# Designing a minibinder against a bacterial molybdopterin synthase sulfur carrier subunit

The site on this bacterial molybdopterin synthase sulfur carrier subunit poses a mixed chemical problem. Aromatic and aliphatic side chains on its strands and loops lie among polar and charged groups, so a binder has to cover greasy surface without stranding a charge. All structures and binding outcomes here were predicted by computation, and none was measured.

Target sequence: MNRTKILFFATLRHQAGVRSTEMDLPEGTTVHQLKQLLIERFPGLDWQVMDHCLASVNQEYCDDETPIPTGAEVAFFPPVSGGSPTIL

Starting binder, 79 residues: RKKYIFLEFIKLGRSYFREFLSGNDDDYLETLSEMVKRLSPKDRKEYKKALKRMGKNADSKASRRFKLIWRRIFRDELQ

This is the structural model for those sequences.
């Protein structure tokens, strides 16, 4: 189990009701799996928003397949208004 | 694959920037500052160029708010 700090930004703070939280995650938990766990724990979070969040692990942007290391800090930056139009 | 992450950052950063310029202020200034801190030095240079382009087209109200973002984000970068 890895204690992980999660930072919410922008509209996620209102949806989750907190600016940050801590969770103990199973070893090898990915960013994608963390997003799923957060929606279960914070019912105000919207999957459409979470699925499209830009994520960082320990101050480095990463994709959803990134495994979360021990003691990591994970930050989520949501799209504006539930999603950005695809440009390309 | 990191190029596509930076392109997503650019898209999202433009959206937050537009919201802040319009006067919607639910932490978008702080959020943009935190987003830029997480960029590599190379990607930060590229984002700085993109913001300059957006600032050239801003009206007078947006120009003031643009200067706030610029000072907040890039002053800290040089430290």
């Amino acid at each position: 189990m890895n204690r992980t700090k999660i930072l919410f930004f922008a509209t996620l703070r209102h949806q989750a009701g907190v600016r940050s939280t801590e969770m103990d995650l199973p070893e090898g938990t990915t960013v994608h799996q963390l997003k799923q766990l957060l929606i279960e724990r914070f019912p105000g979070l919207d999957w459409q928003v979470m699925d499209h969040c830009l994520a960082s692990v320990n101050q480095e942007y990463c994709d959803d397949e990134t495994p979360i290391p021990t003691g990591a800090e994970v930050a989520f930056f949501p799209p504006v208004s539930g999603g950005s139009p695809t440009i390309l | 694959r990191k190029k596509y992450i930076f392109l997503e950052f650019i898209k999202l950063g433009r959206s937050y920037f537009r919201e802040f310029l319009s006067g919607n202020d639910d932490d978008y200034l702080e959020t943009l500052s935190e987003m830029v801190k997480r960029l590599s030095p190379k990607d930060r240079k590229e984002y700085k160029k993109a913001l300059k382009r957006m600032g050239k087209n801003a009206d007078s109200k947006a120009s003031r708010r643009f200067k706030l973002i610029w000072r907040r984000i890039f002053r800290d970068e040089l430290q």

The starting design met the target with its first two helices. Each round mutated the best design so far, called the baseline, and was compared with it. Mutations always refer to the binder.

## Round 1

The mutations were I5R/Y16W/E30I, and the predicted outcome was a decline in binding. The variant could not be placed reliably on the target. In the baseline, binder I5 had rested on target Y61 and C62, binder Y16 on target A10, P78 and V80, and binder E30 had paired with target R13. Added charge, added bulk or the missing acid could each have been responsible.

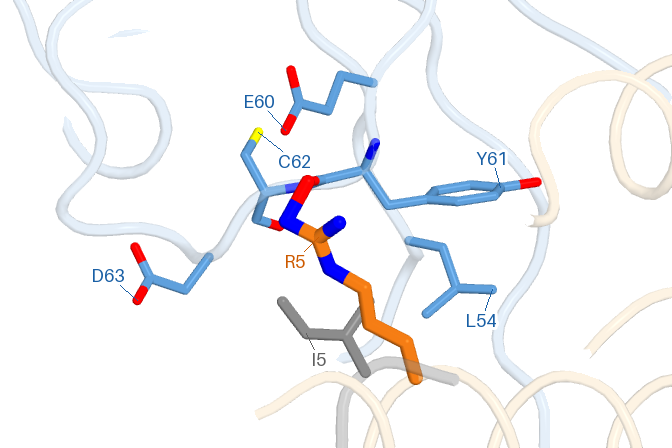
I5R near target Y61, C62 and D63, with the old side chain gray, the new one orange and target residues blue. Only one of the repeated predictions is pictured each time, with dashes for its possible hydrogen bonds; only those that persist from model to model count as bonds in the text.

## Round 2

Introducing K2I/L12V/L39V decreased the predicted affinity. Binder position 2 lost its salt bridge to target E60. Binder L12 had nestled among target L54, F77, P78 and P79, whereas valine only grazed F77 and P78. Binder V39 likewise scarcely reached target Y61. Valine was probably too short at these positions, though the lost charge pair may also have mattered.

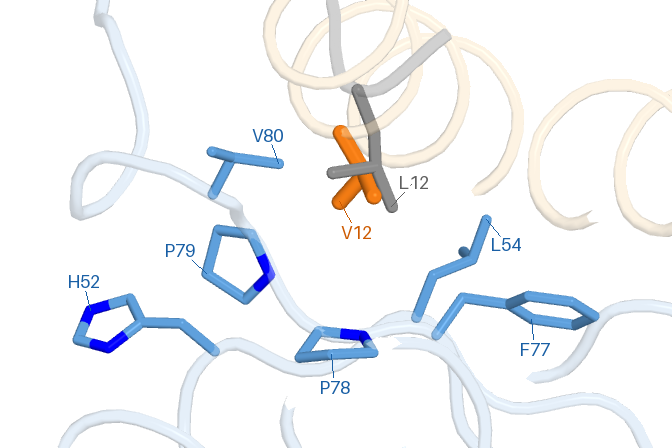
L12V among target L54, F77, P78 and P79.

## Round 3

For Y16W alone, the prediction was much poorer binding. No dependable pose emerged. The binder's tyrosine had both packed against the target and hydrogen-bonded to the backbone of target P78. Tryptophan is larger and carries its hydrogen-bond donor elsewhere, so it probably could not reproduce that fit.

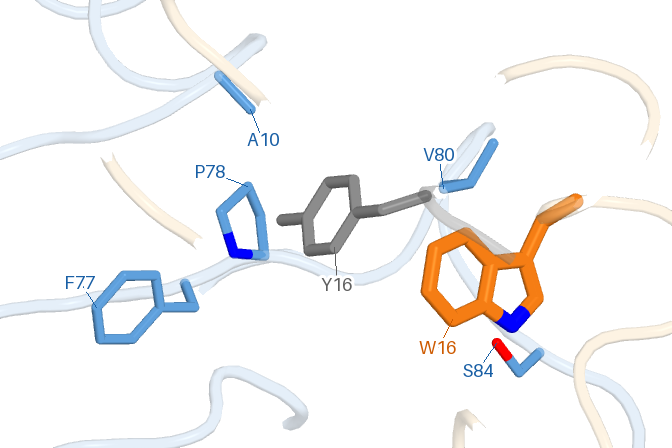
Y16W laid onto the baseline pose, near target A10, P78 and V80.

## Round 4

Predicted binding strength for E8K/R14V/M54V was higher than for the baseline. None of the three original residues had held a steady contact. The binder's new K8, on helix 1, hydrogen-bonded to the backbone of target C53 and lay against target L54, despite the like charge of target K35 nearby. Lysine suits such a spot, with a greasy stem and a hydrogen-bonding tip. The two valines stayed off the target, so K8 was the likeliest contributor, although it was not tested alone. All three were carried forward.

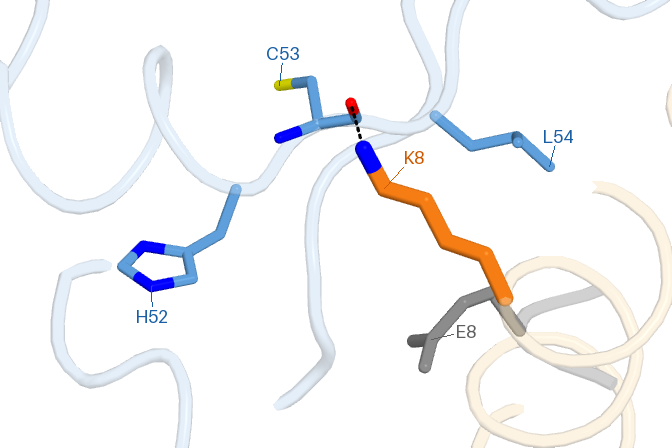
E8K beside target H52, C53 and L54.

## Round 5

The K8E/R38Q/L39E variant was predicted to bind far more loosely. It had no convincing pose. Glutamate at binder position 8 could not donate the hydrogen bond to target C53. Binder R38, on helix 2, had bonded to target S56 and lain across Q59, Y61 and F77, a long span for glutamine. L39E also put a charge where leucine had covered target Y61.

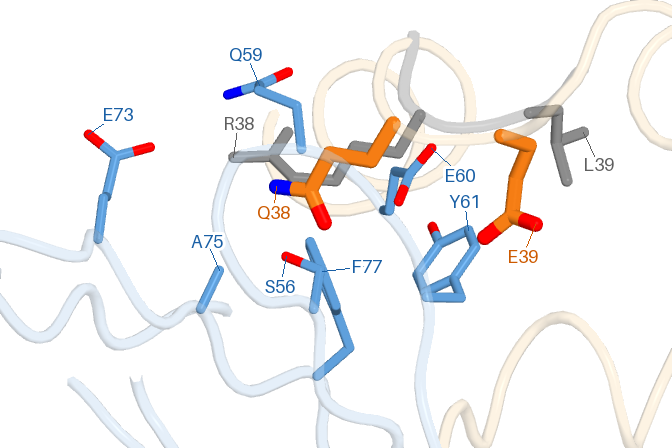
R38Q/L39E laid onto the baseline pose, near target S56, Q59, Y61 and F77.

## Round 6

With D27E in place, the modelled binding was worse than the baseline's. Binder D27 had no steady partner in this baseline, while the longer glutamate reached target A10 and hydrogen-bonded to target H14. Binder I5 also picked up target D63. However, binder K8 lost its bond to target C53 and binder Y16 left target A10, losses that may have outweighed the gains.

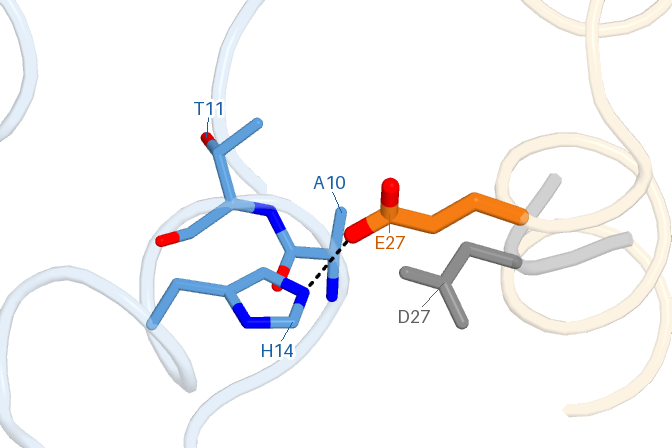
D27E near target A10, T11 and H14.

## Round 7

The next mutation was I10A, and the computed result was a decline. Neither residue at this helix 1 position touched the target steadily, so the contacts offered no explanation. The isoleucine may have supported the binder's own fold.

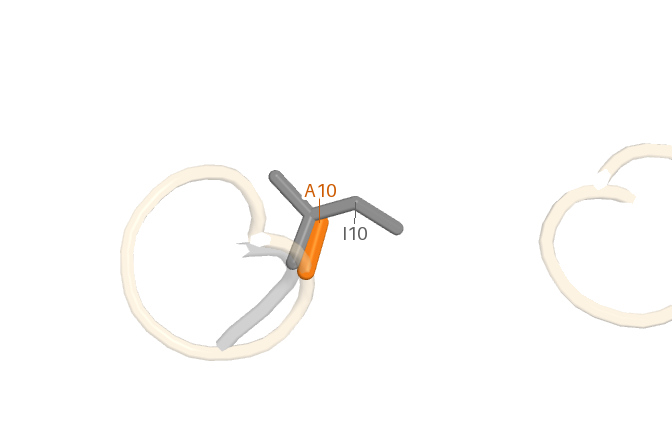
I10A, with no target residue close enough to draw.

## Round 8

Introducing R1S/D27E/A62E increased the predicted affinity. Binder E27 again reached target A10 and H14, and binder I5 again gained target D63, this time without the losses of round 6. Binder S1 brushed target D63, and binder E62, on helix 4, stayed clear. Since D27E alone had fared worse, the benefit presumably depended on one or both of its companions. This variant became the baseline.

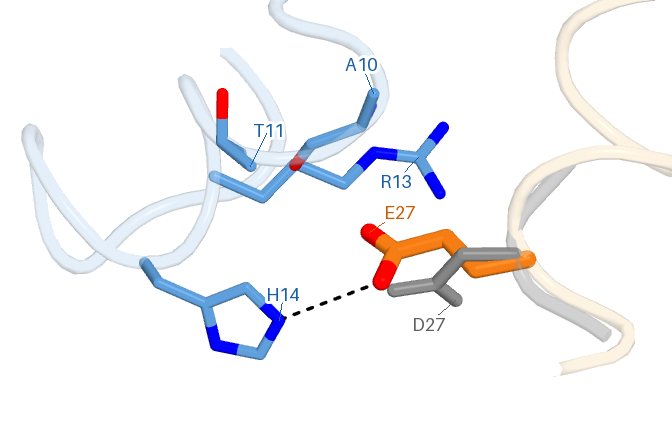
D27E near target A10, R13 and H14.

## Round 9

The prediction for K11R/Y16T/E27D was much poorer binding. The pose moved, and binder T16 kept none of the tyrosine's contacts. Binder L12 slipped off target P79 and binder E19 off target V80. New salt bridges from binder D27 to target R13 and R19 apparently did not compensate, nor did a light touch of binder R11 on target V80 and G83. Together with round 3, this suggested that binder position 16 needed tyrosine's particular size and shape.

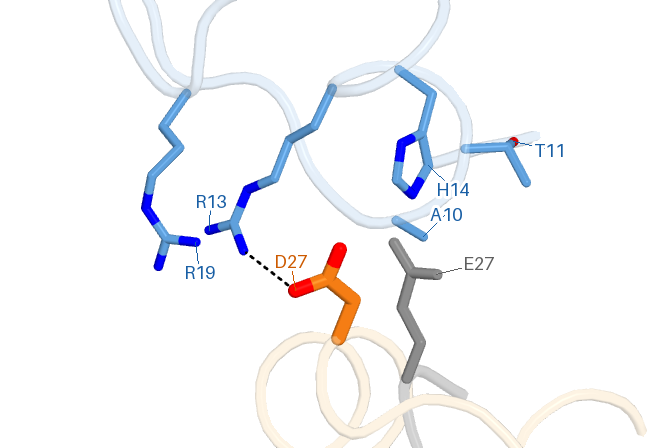
E27D near target R13, H14 and R19.

## Round 10

Computed binding strength for L12N/Y28F/R38E was far below the baseline's. The prediction settled on no reliable pose. Asparagine brought a polar amide to the greasy surface of target L54 and P79. Binder R38 had formed a salt bridge with target E73, which glutamate would be expected to repel. Y28F, beside target V80, removed only a hydroxyl, but its effect could not be separated.

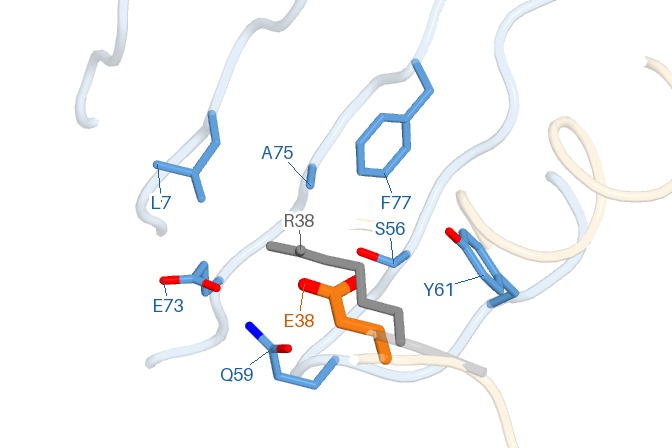
R38E laid onto the baseline pose, near target S56, Y61, E73 and F77.

## Round 11

The E27R/E34D/R38Y variant was expected to bind much more loosely. Binder Y38 touched only target Q59, giving up arginine's hydrogen bond, salt bridge and aromatic packing. The shorter binder D34 kept target F9 but lost F77, and binder R27 lay against target H14 without bonding to it. Helix 1 loosened too, losing the bond from binder K8 to target C53.

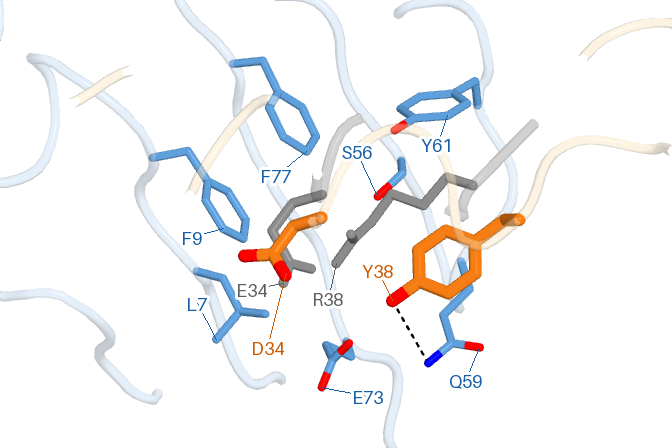
R38Y/E34D near target F9, Q59, Y61 and F77.

## Round 12

With S15T/E19L/R38H in place, the modelled binding was far worse. Binder T15 and L19 still sat on target V80, and binder H38 retained the hydrogen bond to target S56 and the surrounding packing. The conspicuous loss was the salt bridge to target E73, which the shorter, mostly neutral histidine did not replace. That hinted at a role for arginine's charge, though the other two mutations could have contributed.

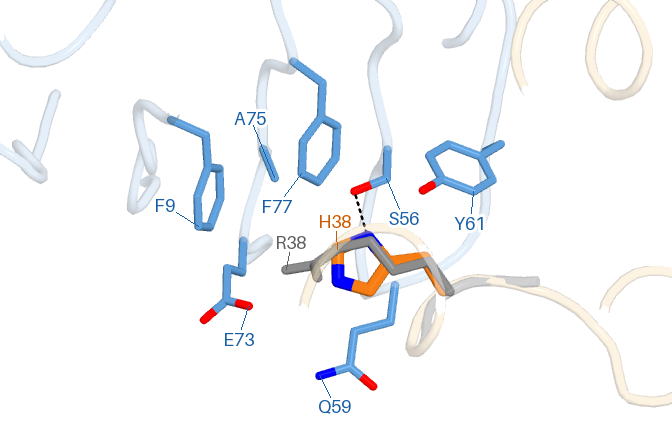
R38H among target S56, Q59, Y61, E73 and F77.

## Round 13

The mutations were E34S/R38H/L39H, and the predicted outcome was a steep decline. This time binder H38 reached only target Q59. Binder S34 lost target F77, while binder H39 stayed on target Y61. As in round 11, shortening position 34 while replacing R38 left target F77 less covered and coincided with weaker helix 1 contacts.

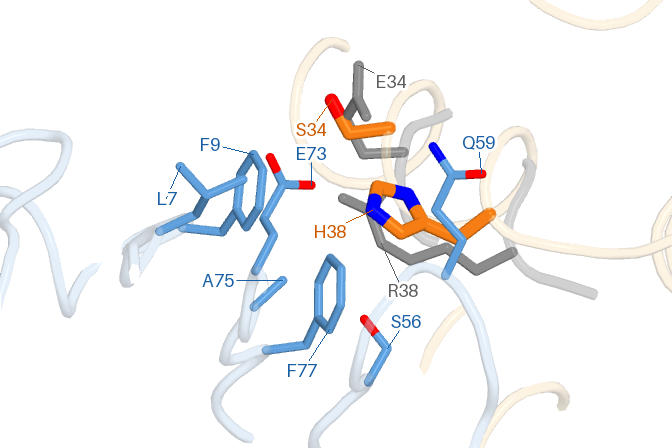
R38H/E34S near target F9, Q59, E73 and F77.

## Round 14

Introducing I5V/M35E/R38L sharply decreased the predicted affinity. No trustworthy pose remained. Valine trimmed the binder side chain that had covered target Y61, C62 and D63. Glutamate placed a charge where binder M35 had leaned on target F77, and leucine at binder position 38 offered nothing polar to target S56 or E73.

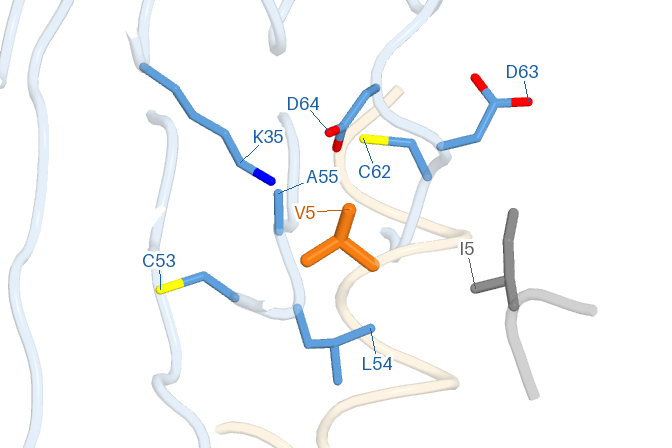
I5V laid onto the baseline pose, near target L54, C62 and D63.

## Round 15

For E27I/E30L/V36L, the computed verdict was much poorer binding. The variant's placement was uncertain. Binder E27 had bonded to target H14 and binder E30 had paired with target R13 and R19, interactions that hydrocarbon side chains cannot make. Losing both acids was a plausible cause. V36L also enlarged a binder residue that had only skimmed target Y61.

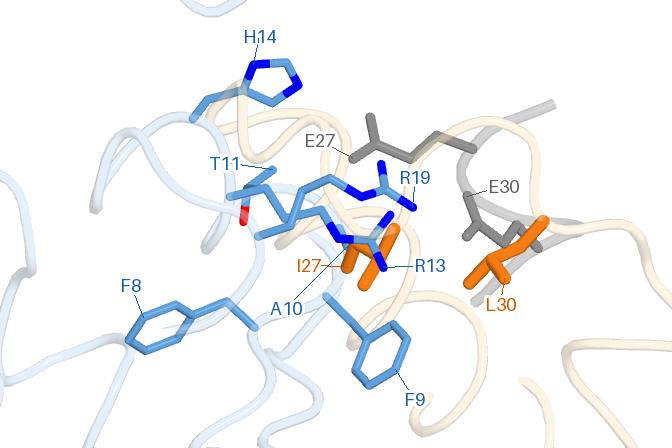
E27I/E30L laid onto the baseline pose, near target R13, H14 and R19.

## Round 16

Predicted binding strength for F66L was higher than for the baseline, and the mutation was kept. Neither side chain at this helix 4 position made steady contact with the target, so the gain had no direct explanation at the interface. Leucine may have fitted better within the binder.

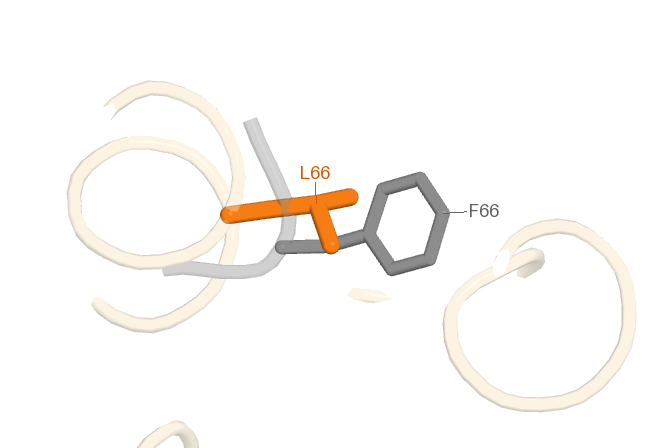
F66L, with no target residue near enough to show.

## Round 17

The S15G/E34N/N57T variant was predicted to bind far more loosely. The binder shifted, with its N34 leaving target F9 and F77 to bond with Q59. Binder G15 hardly met target V80, and glycine may also have weakened helix 1. Binder L12 lost target P78 and P79, and binder Y16 lost its hydrogen bond. Fresh contacts with target F9, H52 and Y61 evidently did not make up the difference. Binder T57 stayed off the target.

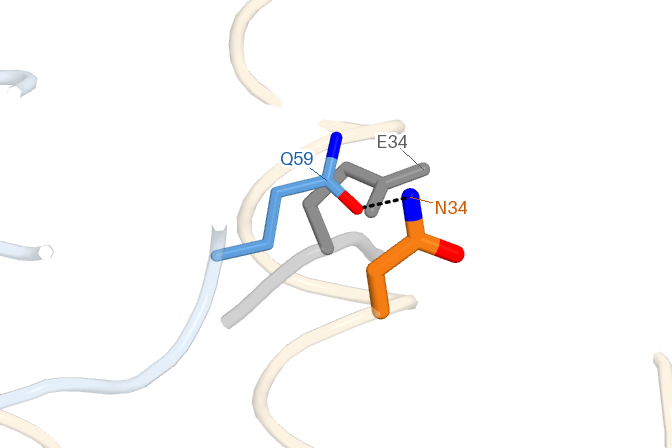
E34N beside target Q59, with the old binder laid onto the new pose.

## What the predictions favor

The best design came from round 16 and carried R1S/E8K/R14V/D27E/M54V/A62E/F66L. It was predicted to bind far better than the start, with a confidently modelled interface.

Final binder: SKKYIFLKFIKLGVSYFREFLSGNDDEYLETLSEMVKRLSPKDRKEYKKALKRVGKNADSKESRRLKLIWRRIFRDELQ

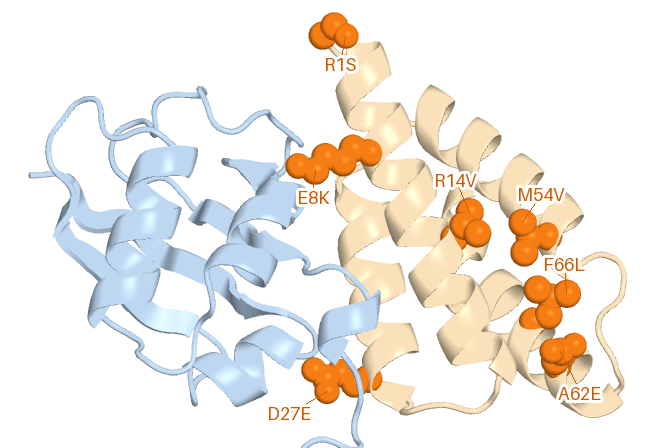
The final complex, with the target pale blue, the binder pale orange and side chains that differ from the start as orange spheres.

The predictions favor full hydrophobic coverage of target L54, Y61, F77 and the P78–V80 stretch, supplied by binder I5, F9, L12, M35 and L39. At binder position 16 they favor tyrosine, which packs while bonding to the backbone of target P78. Lysine at binder position 8 offers a second backbone bond, to target C53.

On helix 2, they favor a long cation at position 38, spanning target S56, Y61, F77 and E73. Every variant lacking that arginine fared far worse, although all carried other mutations. Glutamate at binder position 34 has the length to cover target F9 and F77, and acids at 27 and 30 complement target R13, H14 and R19.

The changes to avoid, on these predictions, are shorter or more polar residues at the hydrophobic contacts, tryptophan or threonine at position 16, and removal of the charges facing target E73, R13 and R19. Positions away from the interface also deserve care, since single mutations at binder positions 10 and 66 moved predicted binding in opposite directions.